# Recognition of a helical patch on a Kordiimonas lysophospholipase

A methionine lies between two arginines on a helix of lysophospholipase L1 from Kordiimonas, offering a flexible, nonpolar surface edged with positive charge. This study followed mutations in a 64-residue minibinder directed at that patch. All structures and effects on binding described here were inferred by computation, and none was observed experimentally.

Target sequence (possibly a single domain): MKIGFFGDSFVAGVGDLSGKGWVGRLCEAAGLDYEVFGQEGDTSEGVMNRWQGEAEGYGFDRLVFMVGSNDALLNEHRRVTINEVNRLKNAKAIMVAARAMAPTLFVSALPVVSDAPASGRIGDMARQMGMIARINRVSYVDICTDVAASDVWRDESMANDGTHPLEGGYQLVADLIAGHPVWQDFVKN

Starting binder: MKFDFLDDFNDEVLKIFKVAVMVEGEEAVKKFIDDLYKEGDYKAYKNLKKAFKKVMKDLKKKKK

Below, residues numbered up to 64 belong to the binder, and all higher numbers to the target. The binder's first helix initially ran from the target's Arg127 and Met131 across to Val85 and Lys92, while its second helix and N-terminal loop met Arg134. Each variant was made from, and compared with, the current lead.

## Glutamate 12 to phenylalanine, valine 23 to isoleucine, phenylalanine 32 to tyrosine

Glu12 formed a salt bridge with Arg127. Val23 nestled among Leu88, Lys89, Lys92 and Ile132, and Phe32 lay against Met131, Arg134 and Ile135.

The variant ranked worse and was dropped. Ile23 and Tyr32 kept the same partners, while Phe12 rested on Asp124 and Arg127 without a salt bridge. Ile16 and Val19 also lost contacts, so the extra bulk may have unsettled the first helix.

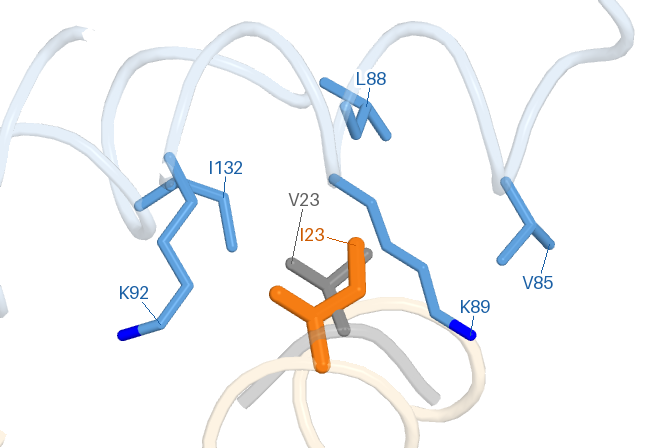
Valine 23 to isoleucine near Leu88, Lys92 and Ile132, with the old side chain gray, the new one orange and target residues blue. Throughout, dashed lines are the polar contacts of just the one model drawn; the text goes by what most predictions agree on, which may be fewer bonds.

## Methionine 1 to glutamine, phenylalanine 17 to valine, lysine 46 to glutamate

The backbone of Met1 was hydrogen-bonded to Arg134, and Phe17 touched Met131. Lys46, in the third helix, had no lasting target contact.

Predicted binding was improved, making this the current lead. The new residues themselves touched little, but Phe3 gained contact with Gly130, Phe5 with Arg127 and Leu48 with Met131. Removing the ring at 17 may have let neighboring side chains settle against the target.

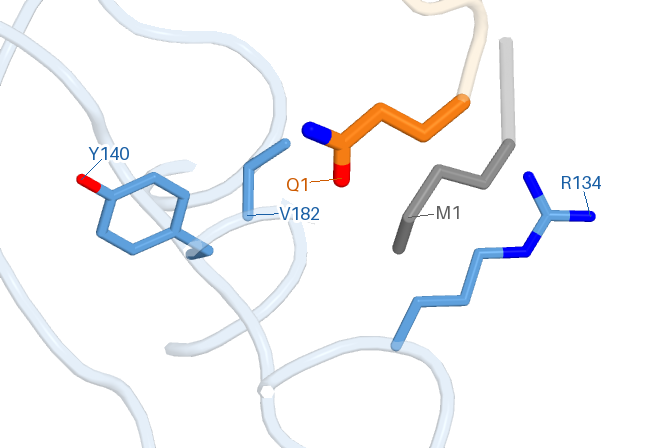
Methionine 1 to glutamine beside Arg134, Tyr140 and Val182.

## Alanine 20 to leucine, valine 23 to methionine, glutamate 39 to leucine

Ala20 faced Met131, Val23 occupied its niche by Leu88 and Ile132, and Glu39 paired with Arg134.

This combination was expected to reduce affinity sharply. Leu20 and Met23 retained their neighbors, but Leu39 only grazed Arg134, and Lys15 lost a salt bridge with Asp124. Two larger side chains on one helical face could have caused crowding.

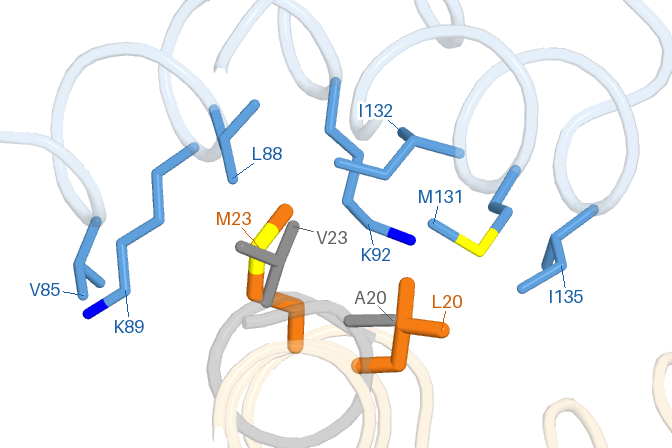
Valine 23 to methionine and alanine 20 to leucine against Leu88, Met131 and Ile132.

## Isoleucine 16 to glutamate, glutamate 24 to aspartate, alanine 28 to isoleucine

Ile16 lay on Arg127 and Gln128. Glu24 paired with Lys92, hydrogen-bonded to Asn136 and touched Ile132 and Ile135, while Ala28 just reached Ile135.

Predicted binding was reduced. Asp24 preserved both polar bonds but lost Ile132, and Ile28 added little. Glu16 kept the old neighbors without forming a salt bridge, so it may have paid to shed water and gained little in return.

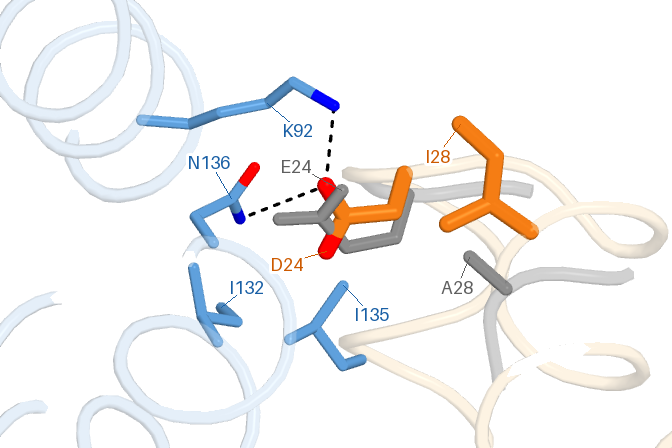
Glutamate 24 to aspartate and alanine 28 to isoleucine near Lys92, Ile135 and Asn136.

## Lysine 15 to leucine, valine 23 to asparagine, glutamate 39 to aspartate

Lys15 bridged to Glu84 and Asp124, Val23 sat against Leu88 and Ile132, and Glu39 engaged Arg134.

The variant ranked far worse, and its position on the target could not be modelled reliably. A polar amide in valine's largely nonpolar niche was a plausible cause, although the other two mutations also put salt bridges at risk.

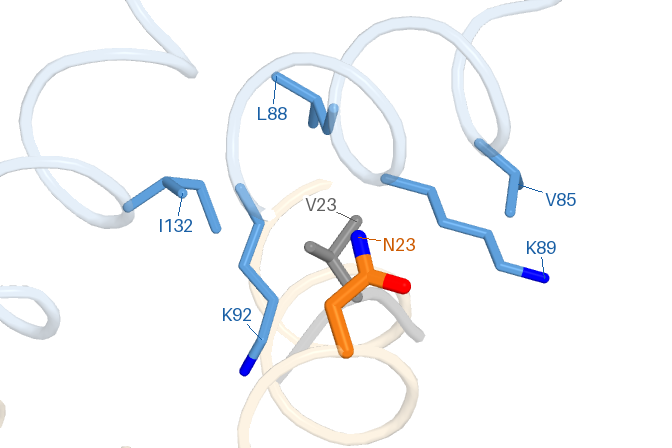
Valine 23 to asparagine among Leu88, Lys89, Lys92 and Ile132.

## Glutamate 12 to lysine, isoleucine 16 to tyrosine

Both original residues touched Arg127, Glu12 through a salt bridge and Ile16 through packing that extended to Gln128.

The pair was expected to enhance affinity and was carried forward. Lys12 switched partners, forming a salt bridge with Asp124. Tyr16 hydrogen-bonded to the same aspartate while covering Arg127 and Gln128. Tyrosine probably suited this polar surface because it combines a broad ring with a hydroxyl, though the two mutations' contributions were not separated.

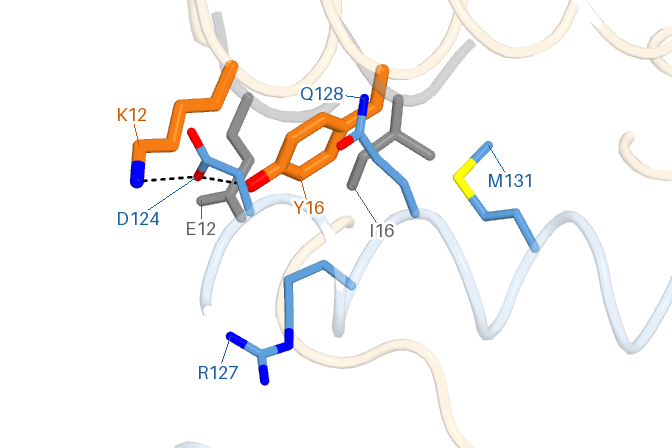
Isoleucine 16 to tyrosine and glutamate 12 to lysine beside Asp124, Arg127 and Gln128.

## Lysine 15 to glutamine, methionine 22 to leucine, leucine 36 to phenylalanine

Lys15 paired with Glu84 and Asp124, and Met22 touched Val85. Leu36, in the second helix, made no persistent target contact.

This variant ranked better and became the current lead. Gln15 replaced the salt bridges with a hydrogen bond to Glu84, Leu22 stayed on Val85, and Phe36 reached Arg134. Tyr16 also gained Met131. The added aromatic packing may have helped, while Lys12 perhaps made a second charge near Asp124 unnecessary.

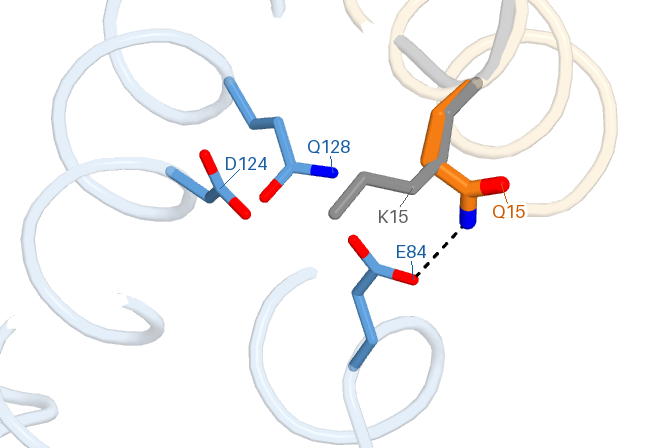
Lysine 15 to glutamine near Glu84, Asp124 and Gln128.

## Aspartate 35 to glutamate, phenylalanine 52 to leucine, lysine 64 to glutamine

Asp35 only brushed Arg134. Phe52, in the third helix, and the terminal Lys64 had no stable target partners.

Predicted binding was essentially unchanged, and the current lead stood. The longer Glu35 formed a salt bridge with Arg134, but Phe36 lost its contact there. The effects may have cancelled, or both may have been small.

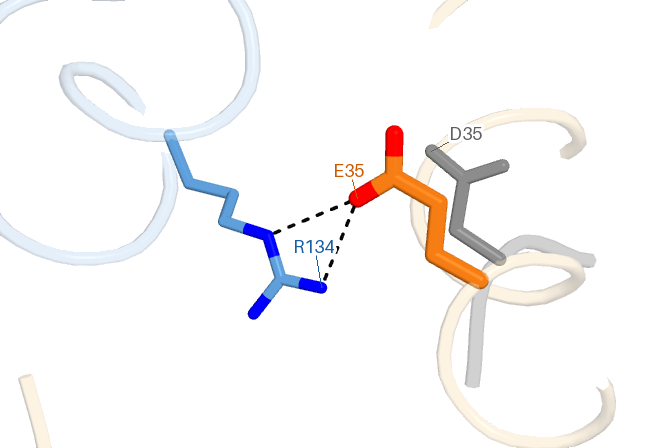
Aspartate 35 to glutamate beside Arg134.

## Phenylalanine 3 to arginine, leucine 22 to isoleucine, phenylalanine 32 to valine

Phe3 and Phe32 both lay on Met131 and Arg134, also reaching Gly130 and Ile135, respectively. Leu22 touched Val85.

A large reduction in affinity was predicted. Ile22 and Val32 kept their partners, but Arg3 found none, and Lys12 and Tyr16 lost their bonds to Asp124. Removing two rings probably left Met131 poorly covered, and Arg134 would have been an unwelcoming neighbor for another arginine.

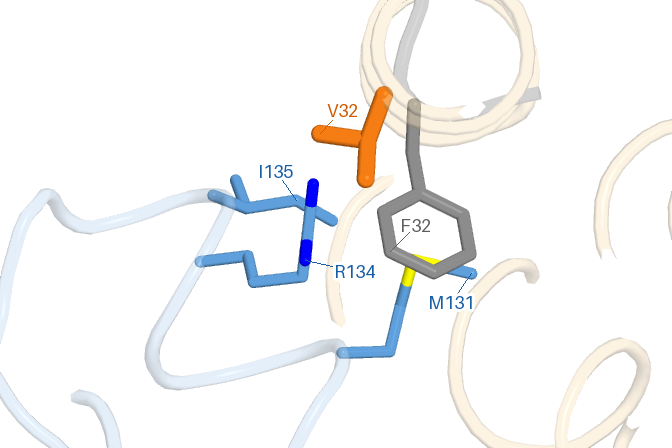
Phenylalanine 32 to valine against Met131, Arg134 and Ile135.

## Aspartate 34 to glutamate, lysine 61 to arginine

Neither Asp34, in the second helix, nor Lys61, in the third, consistently touched the target.

The variant ranked about level with the current lead and was not adopted. Both replacements kept their charge and stayed out of the interface, which probably explained their lack of effect.

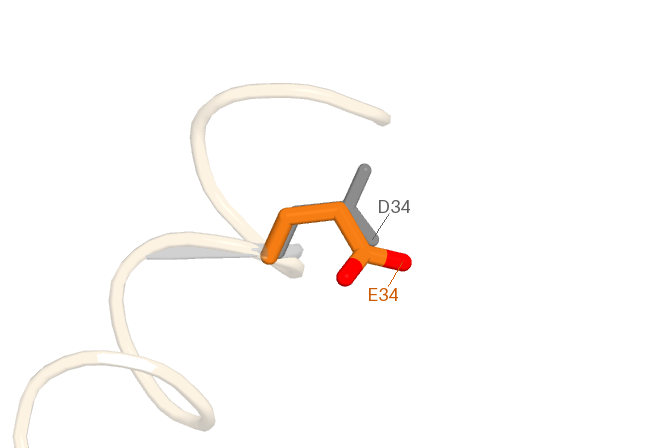
Aspartate 34 to glutamate, with no target residue near enough to show.

## Phenylalanine 3 to histidine, glutamate 24 to arginine, glutamate 39 to isoleucine

Phe3 covered Gly130, Met131 and Arg134, while Glu24 and Glu39 paired with Lys92 and Arg134, respectively.

Predicted binding was greatly reduced, and no dependable bound arrangement emerged. Arg24 would have faced the like-charged Lys92, although the more polar ring at 3 and the missing acid at 39 could also have contributed.

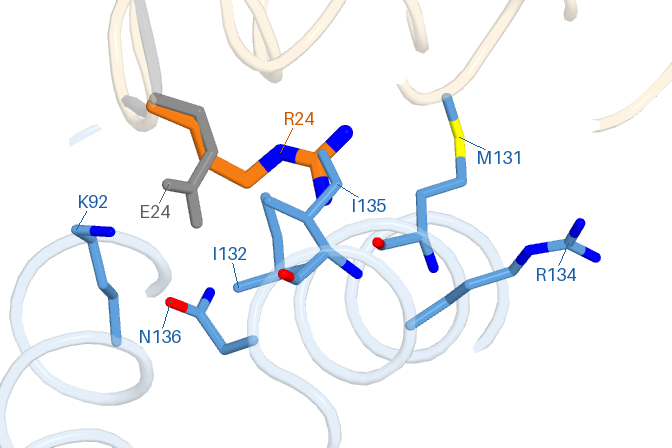
Glutamate 24 to arginine, overlaid on the earlier design's pose near Lys92, Ile132 and Asn136.

## Aspartate 8 to proline, aspartate 34 to glutamate, phenylalanine 36 to leucine

Asp8, in the N-terminal loop, and Asp34 had no regular target contacts. Phe36 rested on Arg134.

These mutations were expected to reduce affinity greatly. Leu36 scarcely reached Arg134, and Phe5, Gln15 and Tyr16 each lost some packing. Since Glu34 had been tolerated before, the likelier causes were the missing ring or a proline that constrained the loop.

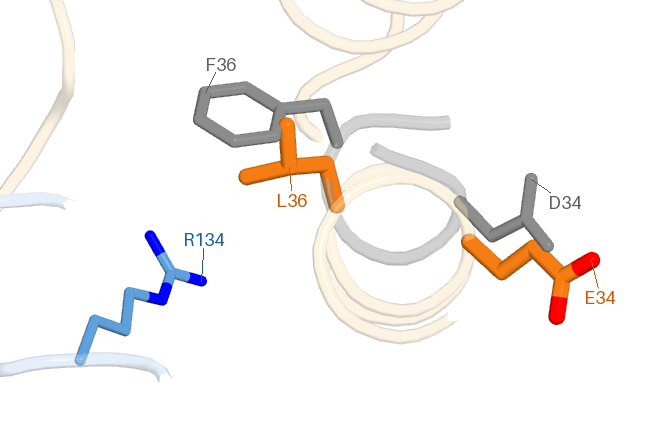
Phenylalanine 36 to leucine and aspartate 34 to glutamate, shown with Arg134.

## Tyrosine 16 to glutamate, glutamate 39 to arginine

Tyr16 hydrogen-bonded to Asp124 and spanned Arg127, Gln128 and Met131. Glu39 formed its salt bridge with Arg134.

The variant ranked worse. Glu16 touched only Arg127 and Gln128, Lys12 lost its bridge to Asp124, and Arg39 put positive charge beside Arg134. Lost packing and repulsion may both have mattered.

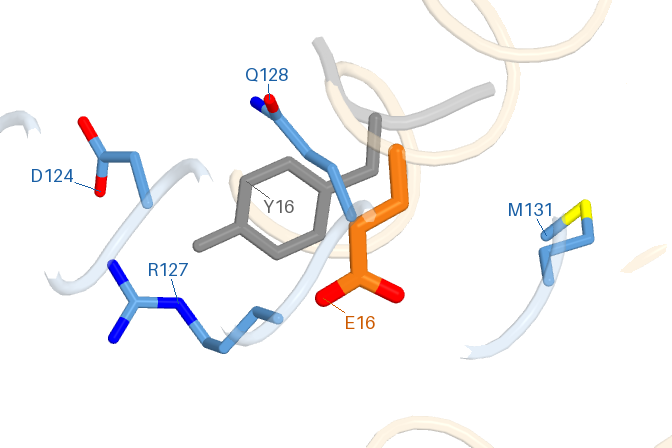
Tyrosine 16 to glutamate near Asp124, Arg127, Gln128 and Met131.

## Tyrosine 16 to phenylalanine, valine 23 to leucine, phenylalanine 36 to leucine

Tyr16 stretched from Asp124 to Met131, Val23 contacted Leu88, Lys89, Lys92 and Ile132, and Phe36 lay on Arg134.

Predicted binding was much reduced. Phe16, lacking the hydroxyl, lost Asp124 and Arg127. Leu23 no longer touched Lys92 or Ile132, and Leu36 hardly met Arg134. These chemically modest mutations apparently loosened three parts of the interface at once.

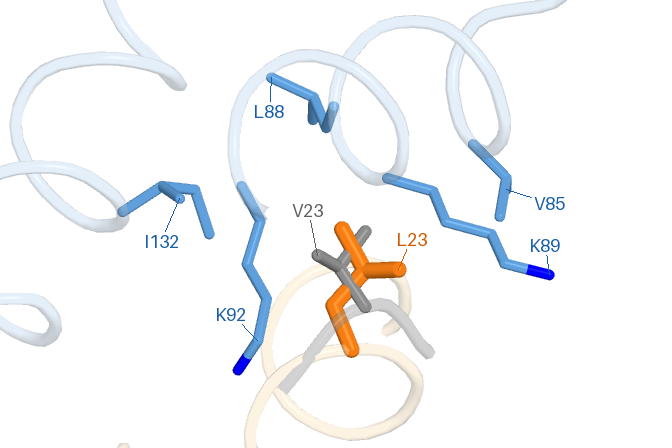
Valine 23 to leucine near Leu88, Lys89, Lys92 and Ile132.

## Glutamate 24 to lysine, alanine 28 to leucine, glutamate 39 to isoleucine

Glu24 bonded to Lys92 and Asn136, Ala28 skimmed Ile135, and Glu39 paired with Arg134.

The variant ranked far worse and could not be placed on the target with confidence. As with Arg24, repulsion from Lys92 was a reasonable explanation, but both variants also carried Ile39.

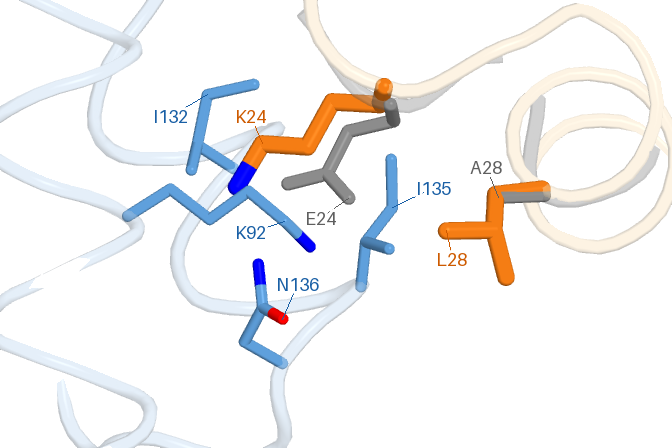
Glutamate 24 to lysine and alanine 28 to leucine, overlaid on the earlier design's pose near Lys92, Ile135 and Asn136.

## Leucine 22 to isoleucine, glutamate 24 to aspartate, glutamate 39 to leucine

Leu22 touched Val85, Glu24 engaged Lys92, Ile132, Ile135 and Asn136, and Glu39 bridged to Arg134.

Predicted binding was about the same, so the current lead was kept. Ile22 stayed on Val85, and Asp24 held both polar bonds. Arg134 lost its salt bridge and its contact with Phe36, while Tyr16 gained a hydrogen bond to Arg127. The bridge from position 39 therefore seemed dispensable here, suggesting that Leu39 and Asp24 were not the main causes of the earlier declines.

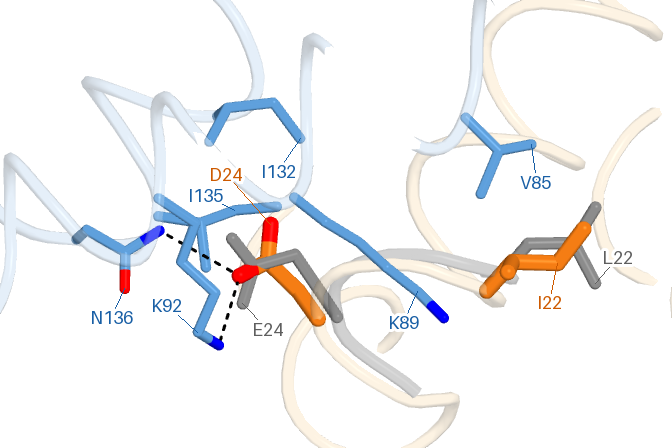
Glutamate 24 to aspartate and leucine 22 to isoleucine near Val85, Lys92 and Asn136.

## What the target favors

The best design overall carried Gln1, Lys12, Gln15, Tyr16, Val17, Leu22, Phe36 and Glu46 as its mutations. It ranked far better than the start, with a confidently predicted interface.

Final binder: QKFDFLDDFNDKVLQYVKVAVLVEGEEAVKKFIDDFYKEGDYKAYENLKKAFKKVMKDLKKKKK

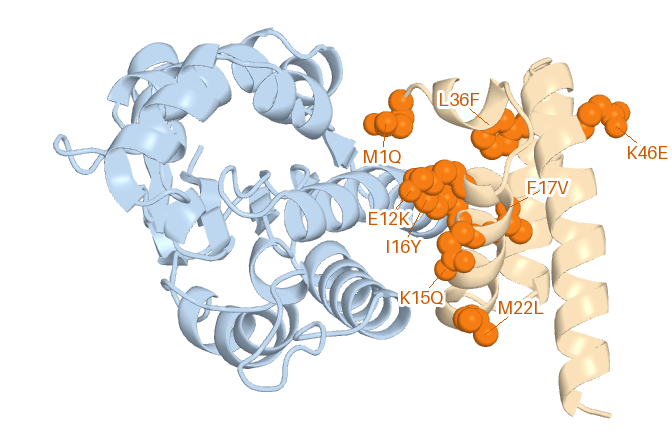
The final complex, with the target pale blue, the binder pale orange and side chains differing from the start as orange spheres.

The predictions favored aromatic cover around the target's Met131 and its flanking arginines, supplied by the binder's Phe3, Phe5, Tyr16, Phe32 and Phe36. At Asp124 they favored a lysine at position 12 together with a tyrosine at 16, while a neutral glutamine at 15 sufficed for Glu84.

On the other side of the patch, they favored a compact valine at 23 against Leu88 and Ile132, and an acid at 24 for Lys92 and Asn136. Either leucine or isoleucine at 22 served for Val85. An acid at 39 complemented Arg134 but appeared optional, and adding another at 35 brought no predicted gain.

The predictions argued against larger or polar residues at 23, glutamate at 16, removal of the rings at 3, 16, 32 and 36, and positive charge facing Lys92 or Arg134. Because every variant combined mutations, these preferences remained inferences from recurring patterns.